# Designing a nanobody against a bacterial cupin

The target is a bacterial Cupin 2 conserved barrel domain-containing protein, possibly just one domain of it.

Target sequence: MKKTGRNALTLARGNDLTVVLMALKDQAMLHEHTAPGPITVTVLSGHVEFSTATESEPLRLRIGDAAVCAAHLPHWVKALEDSAFLLMIGGRAE

Starting nanobody (VHH, 117 residues): QVQLQESGGGLVQAGGSLRLSCKASGITVSDYVMTWYRQAPGKERELVALIFLSGFTFTVDSVKGRFTISRDNVQNTVYLEMNNLKPEDTAVYYCNAFDLLDDIQYWGQGTQVTVSS

Predicted complex (target, then binder):
């Protein structure tokens, strides 16, 4: 168990795509982040809330649900139970 | 005690096939992220493929279309089916069981795969 209630395993790191398996303990939060490219969050287990700076309400995502977020847009993920999701970060030219 | 035992490695000609097995005891494979890693001499250990608790699988680009990970929950065993093998696939292949939430890992001893041209 990490002190923050989160852990990550990088699955792939390429020029145009980074793929990370994320885990969050119940109520743990992936703090506000931005990314240099668009991201997707795809839930593999559990239940999370996905928030962005431009949406007034969070999205609730369960297994098989996904959300997309534009490059450089602040976003947050909060676990509503022990959860795991796939974080894919789109690449940049060069 | 937790034990992961790999088998199925060996010497094969390029273009050939092998199936690796990882038989687990002391844990249930469907409760863990089961992963195959490989390490060639002088190189860092690298992830090859994994199967998540739900059955979701991931395979790295360098072996996609050639390697397939699978799991048999009755036999408590994870497999790596390797087809169209290339000399660059030569490495020791390791089975790993990872409880990502609790940050607990178990490793097998490794099995040597050697692909000759």
């Amino acid at each position: 168990m990490k002190k923050t209630g989160r852990n990550a395993l990088t699955l792939a790191r390429g020029n145009d795509l980074t793929v990370v398996l994320m885990a969050l303990k119940d109520q743990a939060m992936l703090h506000e982040h931005t990314a240099p490219g668009p991201i997707t969050v795809t839930v593999l287990s559990g239940h999370v809330e996905f928030s962005t700076a431009t949406e007034s309400e969070p999205l609730r995502l369960r297994i098989g649900d996904a959300a997309v977020c534009a490059a450089h847009l602040p976003h947050w993920v909060k676990a509503l139970e022990d959860s795991a999701f796939l974080l894919m970060i789109g690449g940049r030219a060069e | 005690q937790v034990q992961l035992q790999e088998s199925g490695g060996g010497l094969v000609q390029a273009g050939g096939s092998l199936r690796l097995s990882c038989k687990a005891s002391g844990i249930t494979v469907s409760d863990y992220v089961m992963t195959w890693y490989r390490q060639a001499p002088g190189k860092e250990r690298e992830l090859v493929a994994l199967i998540f608790l739900s059955g979701f699988t991931f395979t790295v680009d360098s072996v996609k279309g050639r390697f397939t990970i699978s799991r048999d929950n009755v036999q408590n065993t994870v497999y790596l089916e390797m087809n169209n093998l290339k000399p660059e696939d030569t490495a020791v292949y390791y089975c790993n069981a990872f409880d990502l939430l609790d940050d607990i890992q178990y490793w097998g001893q490794g099995t040597q795969v050697t692909v000759s041209s």

Numbering runs sequentially along each chain, not by an antibody scheme. The target's site combines strand residues, including N7, L9, L11, L21, A23 and L44, with loop residues such as M1, K2, K25 and D82.

Every structure and binding change here is computed, not measured. Each step applies its substitutions to the best design so far and is compared with it.

## Step 1

Nanobody F52 in CDR2 rests on target L21, L44, S45 and A84, while F98 in CDR3 meets target L9. What do F52Y and F98L do?

The predicted effect is negative, so the starting design stays. The variant cannot be placed reliably, leaving its contacts unknown. Tyrosine's hydroxyl may suit the mostly nonpolar patch poorly, though neither substitution is tested alone.

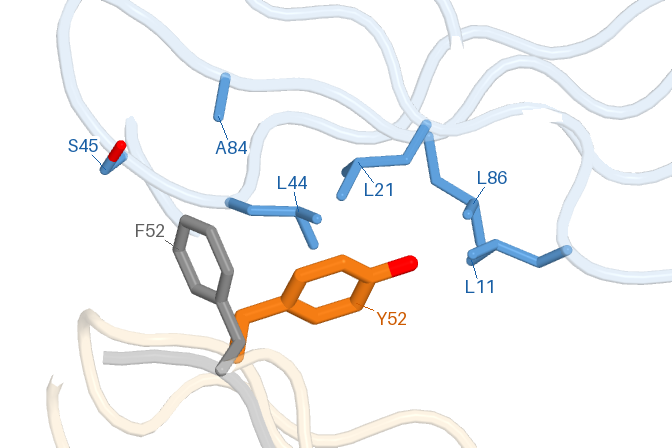
F52Y near target L21, L44, S45 and A84, with the old side chain gray, the new one orange and target residues blue. Here and below, any dashes link polar atoms that lie close in one sampled model; the description keeps to bonds found in a majority of the models.

## Step 2

Nanobody D103 in CDR3 touches target K2 and hydrogen-bonds to target N7. What happens when D103N joins F52I at the patch around target L21?

Both are dropped after a negative predicted effect. No dependable pose emerges. Isoleucine lacks the ring's broad face, and asparagine removes a charge near a lysine; either could matter.

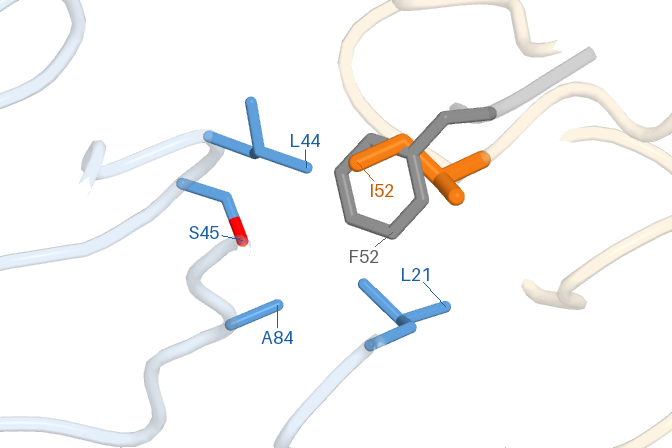
F52I beside target L21, L44, S45 and A84.

## Step 3

F56 in CDR2 leans on target L44. L100 in CDR3 contacts target N7, L21 and A23, with a backbone hydrogen bond to N7. How do F56W and L100S fare?

Their predicted effect is negative, and the binding arrangement is uncertain. Serine may give up useful nonpolar contact, or tryptophan may be too bulky.

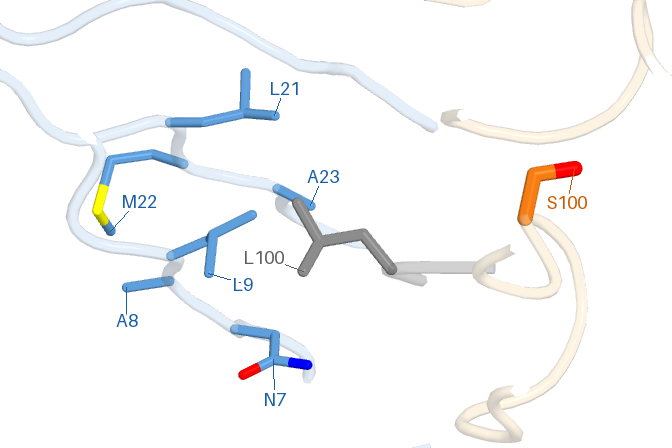
L100S, overlaid on the earlier pose, near target N7, L21 and A23.

## Step 4

What follows from F98W, at the contact with target L9, and L100G, beside target N7, L21 and A23?

The prediction shows a negative effect, with no trustworthy placement. Glycine removes the side chain and loosens the backbone, which could unsettle the bond to target N7. The larger ring might also crowd the loop.

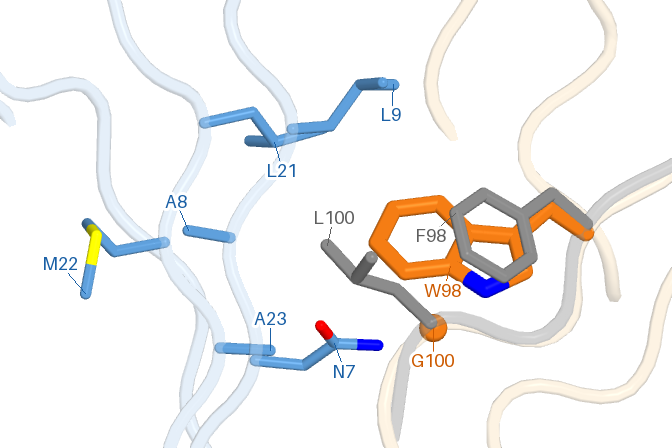
L100G and F98W, overlaid on the earlier pose, near target N7, L9, L21 and A23.

## Step 5

V33 in CDR1 and F52 share target L21, F98 meets target L9, and G55 in CDR2 makes no lasting contact. What comes of V33L, F52Y, G55N and F98I?

Together they have a negative predicted effect and are discarded. The pose is unresolved, but enlarging two residues around the same target leucine could cause crowding.

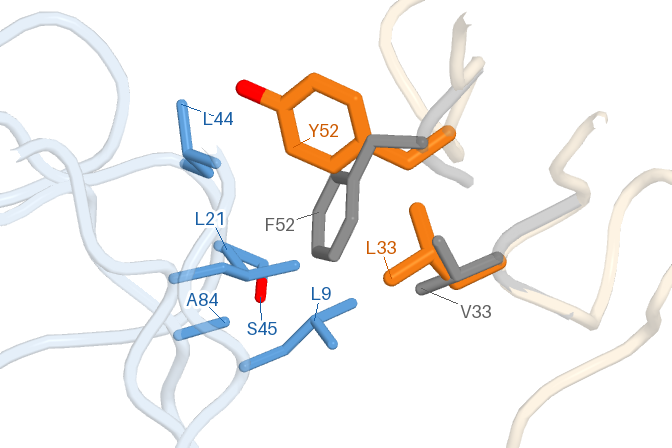
F52Y and V33L, overlaid on the earlier pose, near target L9, L21 and L44.

## Step 6

F52 and F56 share target L44, which S54 in CDR2 only grazes. L101 in CDR3 lies against target A23, L24, K25 and D82. What do F52P, S54Y, F56L and L101M change?

The effect is predicted to be negative. No new contacts can be trusted. Two rings leave the hydrophobic patch, and proline may distort CDR2.

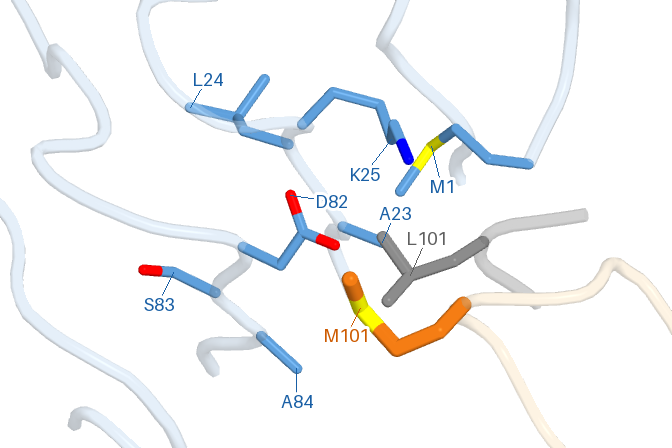
L101M near target A23, L24, K25 and D82.

## Step 7

V33 touches target L21, L50 in CDR2 touches target L11, S54 brushes target L44, and L101 sits by target A23. How do V33Q, L50K, S54T and L101I compare?

This set also gives a negative predicted effect, without a settled pose. Placing an amide and a charge against target leucines plausibly costs hydrophobic contact.

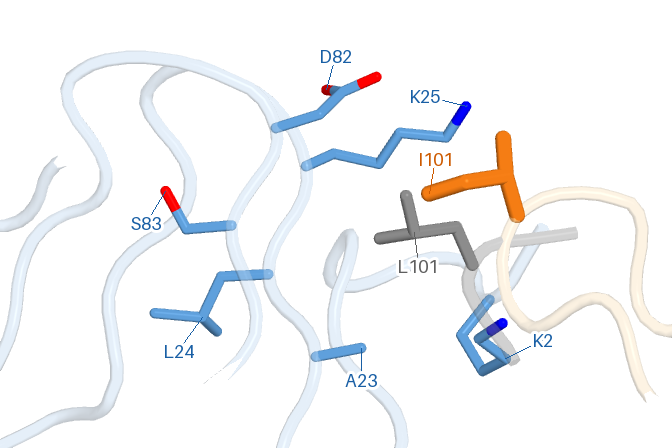
L101I, overlaid on the earlier pose, near target A23, L24, K25 and D82.

## Step 8

F98 meets target L9, and D103 meets target K2 and N7. What is the result of F98R with D103N?

A negative effect is predicted, and the nanobody's position is unclear. Both substitutions make CDR3 more positively charged, perhaps a poor match for the nearby target lysines.

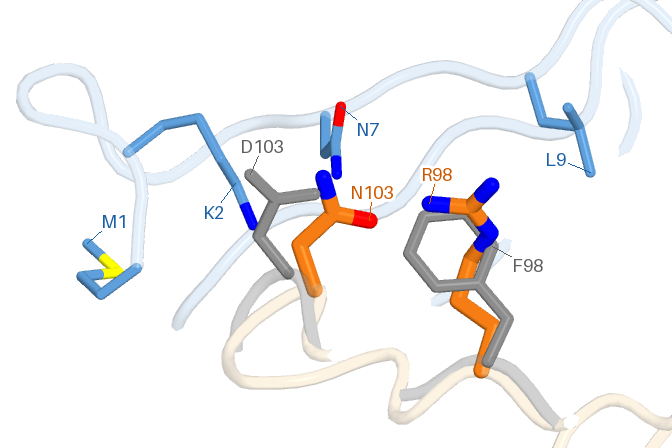
F98R and D103N, overlaid on the earlier pose, near target K2, N7 and L9.

## Step 9

F52 and S54 lie by target L44, F98 by target L9, and L101 by target A23 and D82. What happens with F52M, S54I, F98Y and L101Y?

The predicted effect is negative, with no reliable geometry to inspect. Flexible methionine may replace the ring at 52 poorly, but any of the four could contribute.

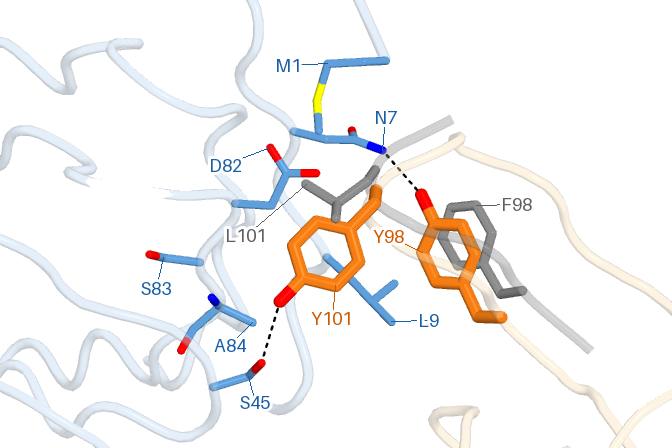
L101Y and F98Y near target L9, D82, S83 and A84.

## Step 10

L101 touches target A23, L24, K25 and D82, and D103 bonds to target N7. How does the pair L101M and D103N do?

It is set aside, its predicted effect negative and its pose uncertain. D103N has now appeared in three unfavorable combinations, which suggests, without isolating it, that the charge helps.

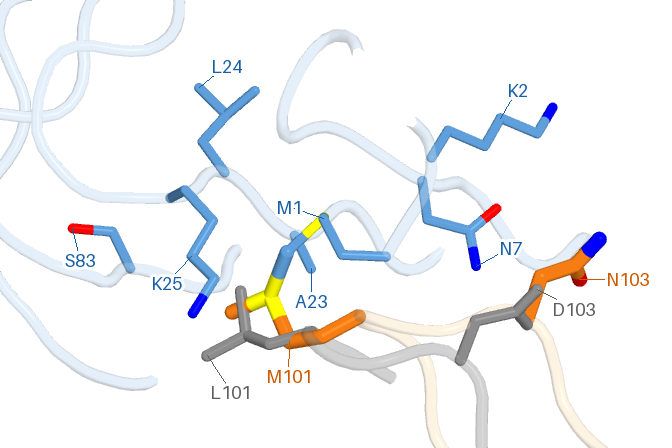
L101M and D103N near target K2, N7, A23 and K25.

## Step 11

D102 in CDR3 forms a backbone-to-backbone hydrogen bond with target M1 and a salt bridge with target K25. F58 in CDR2 touches target L11, F52 target L21, and L101 target A23. What do F52M, F58M, L101N and D102E do?

The combination has a negative predicted effect and cannot be positioned with confidence. Glutamate preserves the charge, so the lost rings or the polar residue at 101 seem likelier causes.

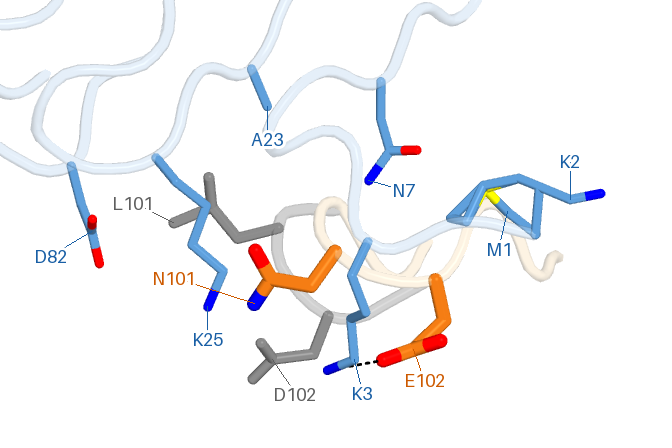
L101N and D102E near target M1, A23, K25 and D82.

## Step 12

F52, F56, F58 and F98 cover target L21, L44, L11 and L9, respectively. What follows from F52M, F56Y, F58L and F98A?

The predicted effect is again negative, and the contacts are undetermined. Removing three rings at once probably leaves the target's leucines less well covered.

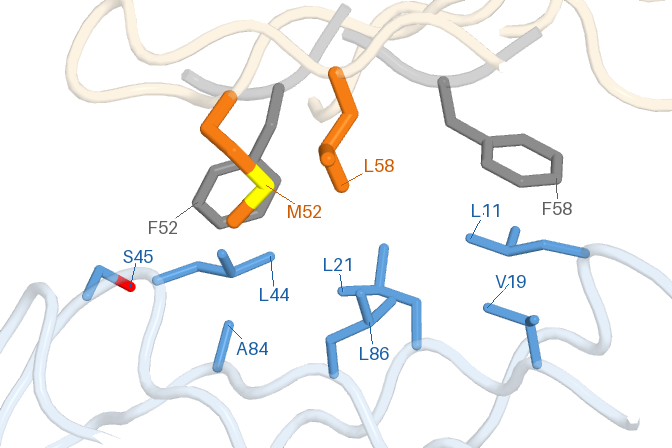
F52M and F58L near target L11, L21, L44 and L86.

## Step 13

F52 and F56 meet target L44, while L101 and D102 meet target K25. What comes of F52V, F56M, L101T and D102Q?

The starting design remains the best design so far, as the predicted effect is negative. No credible pose is found. Glutamine cannot form a salt bridge, and the other substitutions likely reduce hydrophobic contact.

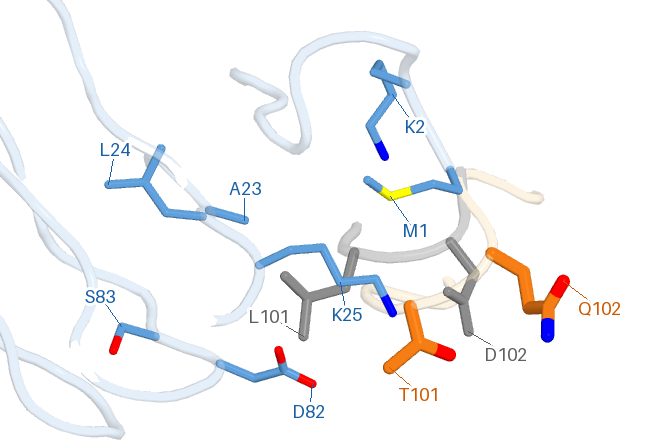
L101T and D102Q, overlaid on the earlier pose, near target M1, A23 and K25.

## Step 14

S54 skims target L44, and D102 bonds to target M1 and K25. How do S54R and D102E fare?

The predicted effect is strongly positive, and both are carried forward. R54 lies against target I63. E102 keeps the backbone bond and salt bridge while adding contact with target M1. Longer side chains apparently reach more surface, with arginine's nonpolar stem suiting isoleucine, though the credit cannot be divided between them.

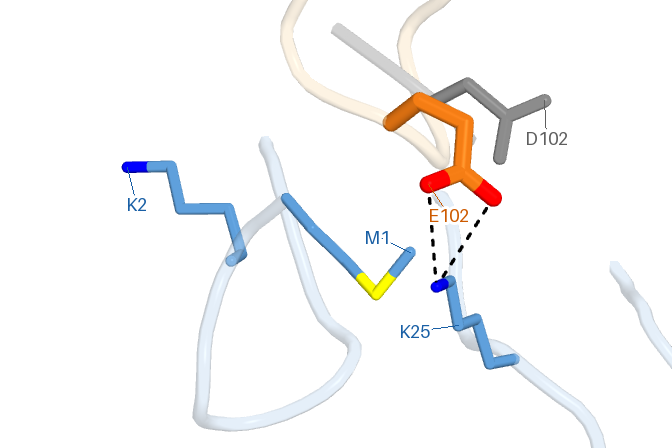
D102E near target M1, K2 and K25.

## Step 15

F56 now touches target L44 and L86. F52 still meets target L21, F98 target L9, and L101 target A23. What do F52Y, F56I, F98Y and L101I do?

They bring a large negative predicted effect, so the step 14 design stays. The placement becomes unreliable. Two added hydroxyls and a lost ring may disrupt the fit against the target's leucines.

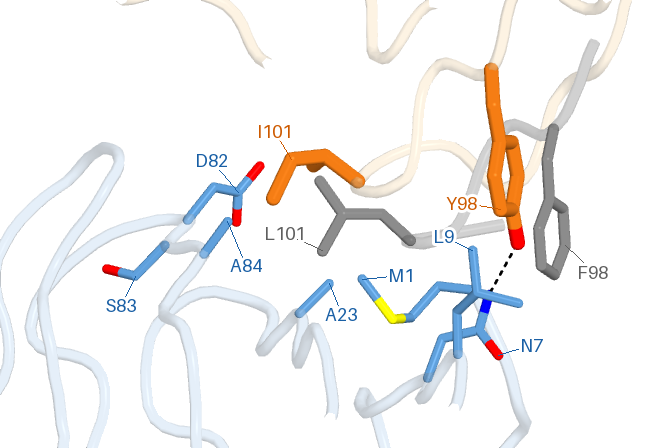
L101I and F98Y near target L9, A23, D82 and S83.

## Step 16

L53 in CDR2 has no consistent contact, and F98 meets target L9. L100 touches target N7, L21 and A23, and L101 touches target A23, L24, K25 and D82. What happens with L53G, F98L, L100V and L101F?

All four are kept, with a positive predicted effect. G53 still makes no stable contact, and L98 only grazes target L9. V100 loses target L21 but retains A23 and its backbone bond to N7. F101 trades target K25 for S83. Elsewhere, F56 gains target L11, and D103 settles against target N7.

Smaller neighbors may let the new ring seat well, but the contacts do not single out a cause. F98L's presence here hints that F52Y was the problem in step 1, although the backgrounds differ.

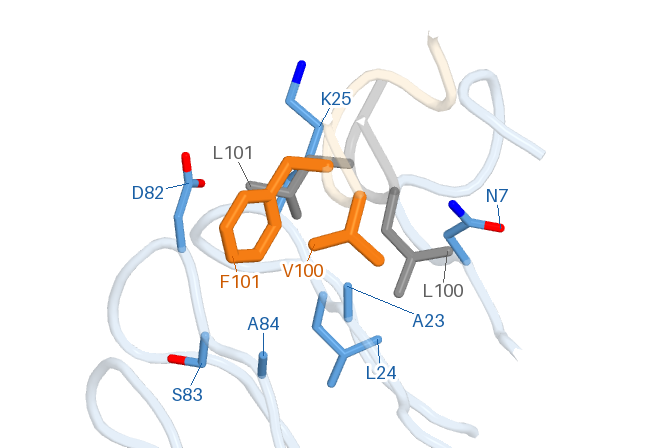
L101F and L100V near target N7, A23, L24, D82 and S83.

## The resulting design

The best design overall comes from step 16 and carries L53G, S54R, F98L, L100V, L101F and D102E. Its predicted binding is far better than the start's, with moderate confidence in the interface.

Final sequence: QVQLQESGGGLVQAGGSLRLSCKASGITVSDYVMTWYRQAPGKERELVALIFGRGFTFTVDSVKGRFTISRDNVQNTVYLEMNNLKPEDTAVYYCNALDVFEDIQYWGQGTQVTVSS

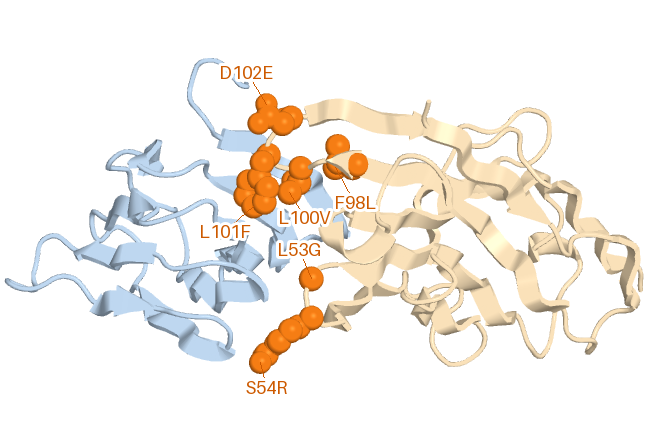
The whole final complex, with the target pale blue, the nanobody pale orange and side chains that differ from the start as orange spheres.

## What this target wants

The predictions favor hydrophobic cover for the target's strands. Nanobody F52, F56 and F58, helped by V33, cover target L11, L21, L44, A84 and L86. Every combination replacing one of those rings fares worse, though none is changed alone.

In CDR3, they favor nonpolar residues at 100 and 101: valine, whose backbone bonds to target N7, and phenylalanine against target A23, L24, D82 and S83. Position 98 can do without its ring in this setting.

At the edges, they favor long R54 reaching target I63, acidic E102 pairing with target K25, and D103 bonding to target N7. Combinations that put polar groups against the leucine patch, make 100 or 101 small and polar, or neutralize either CDR3 acid are predicted to bind less well and are best avoided.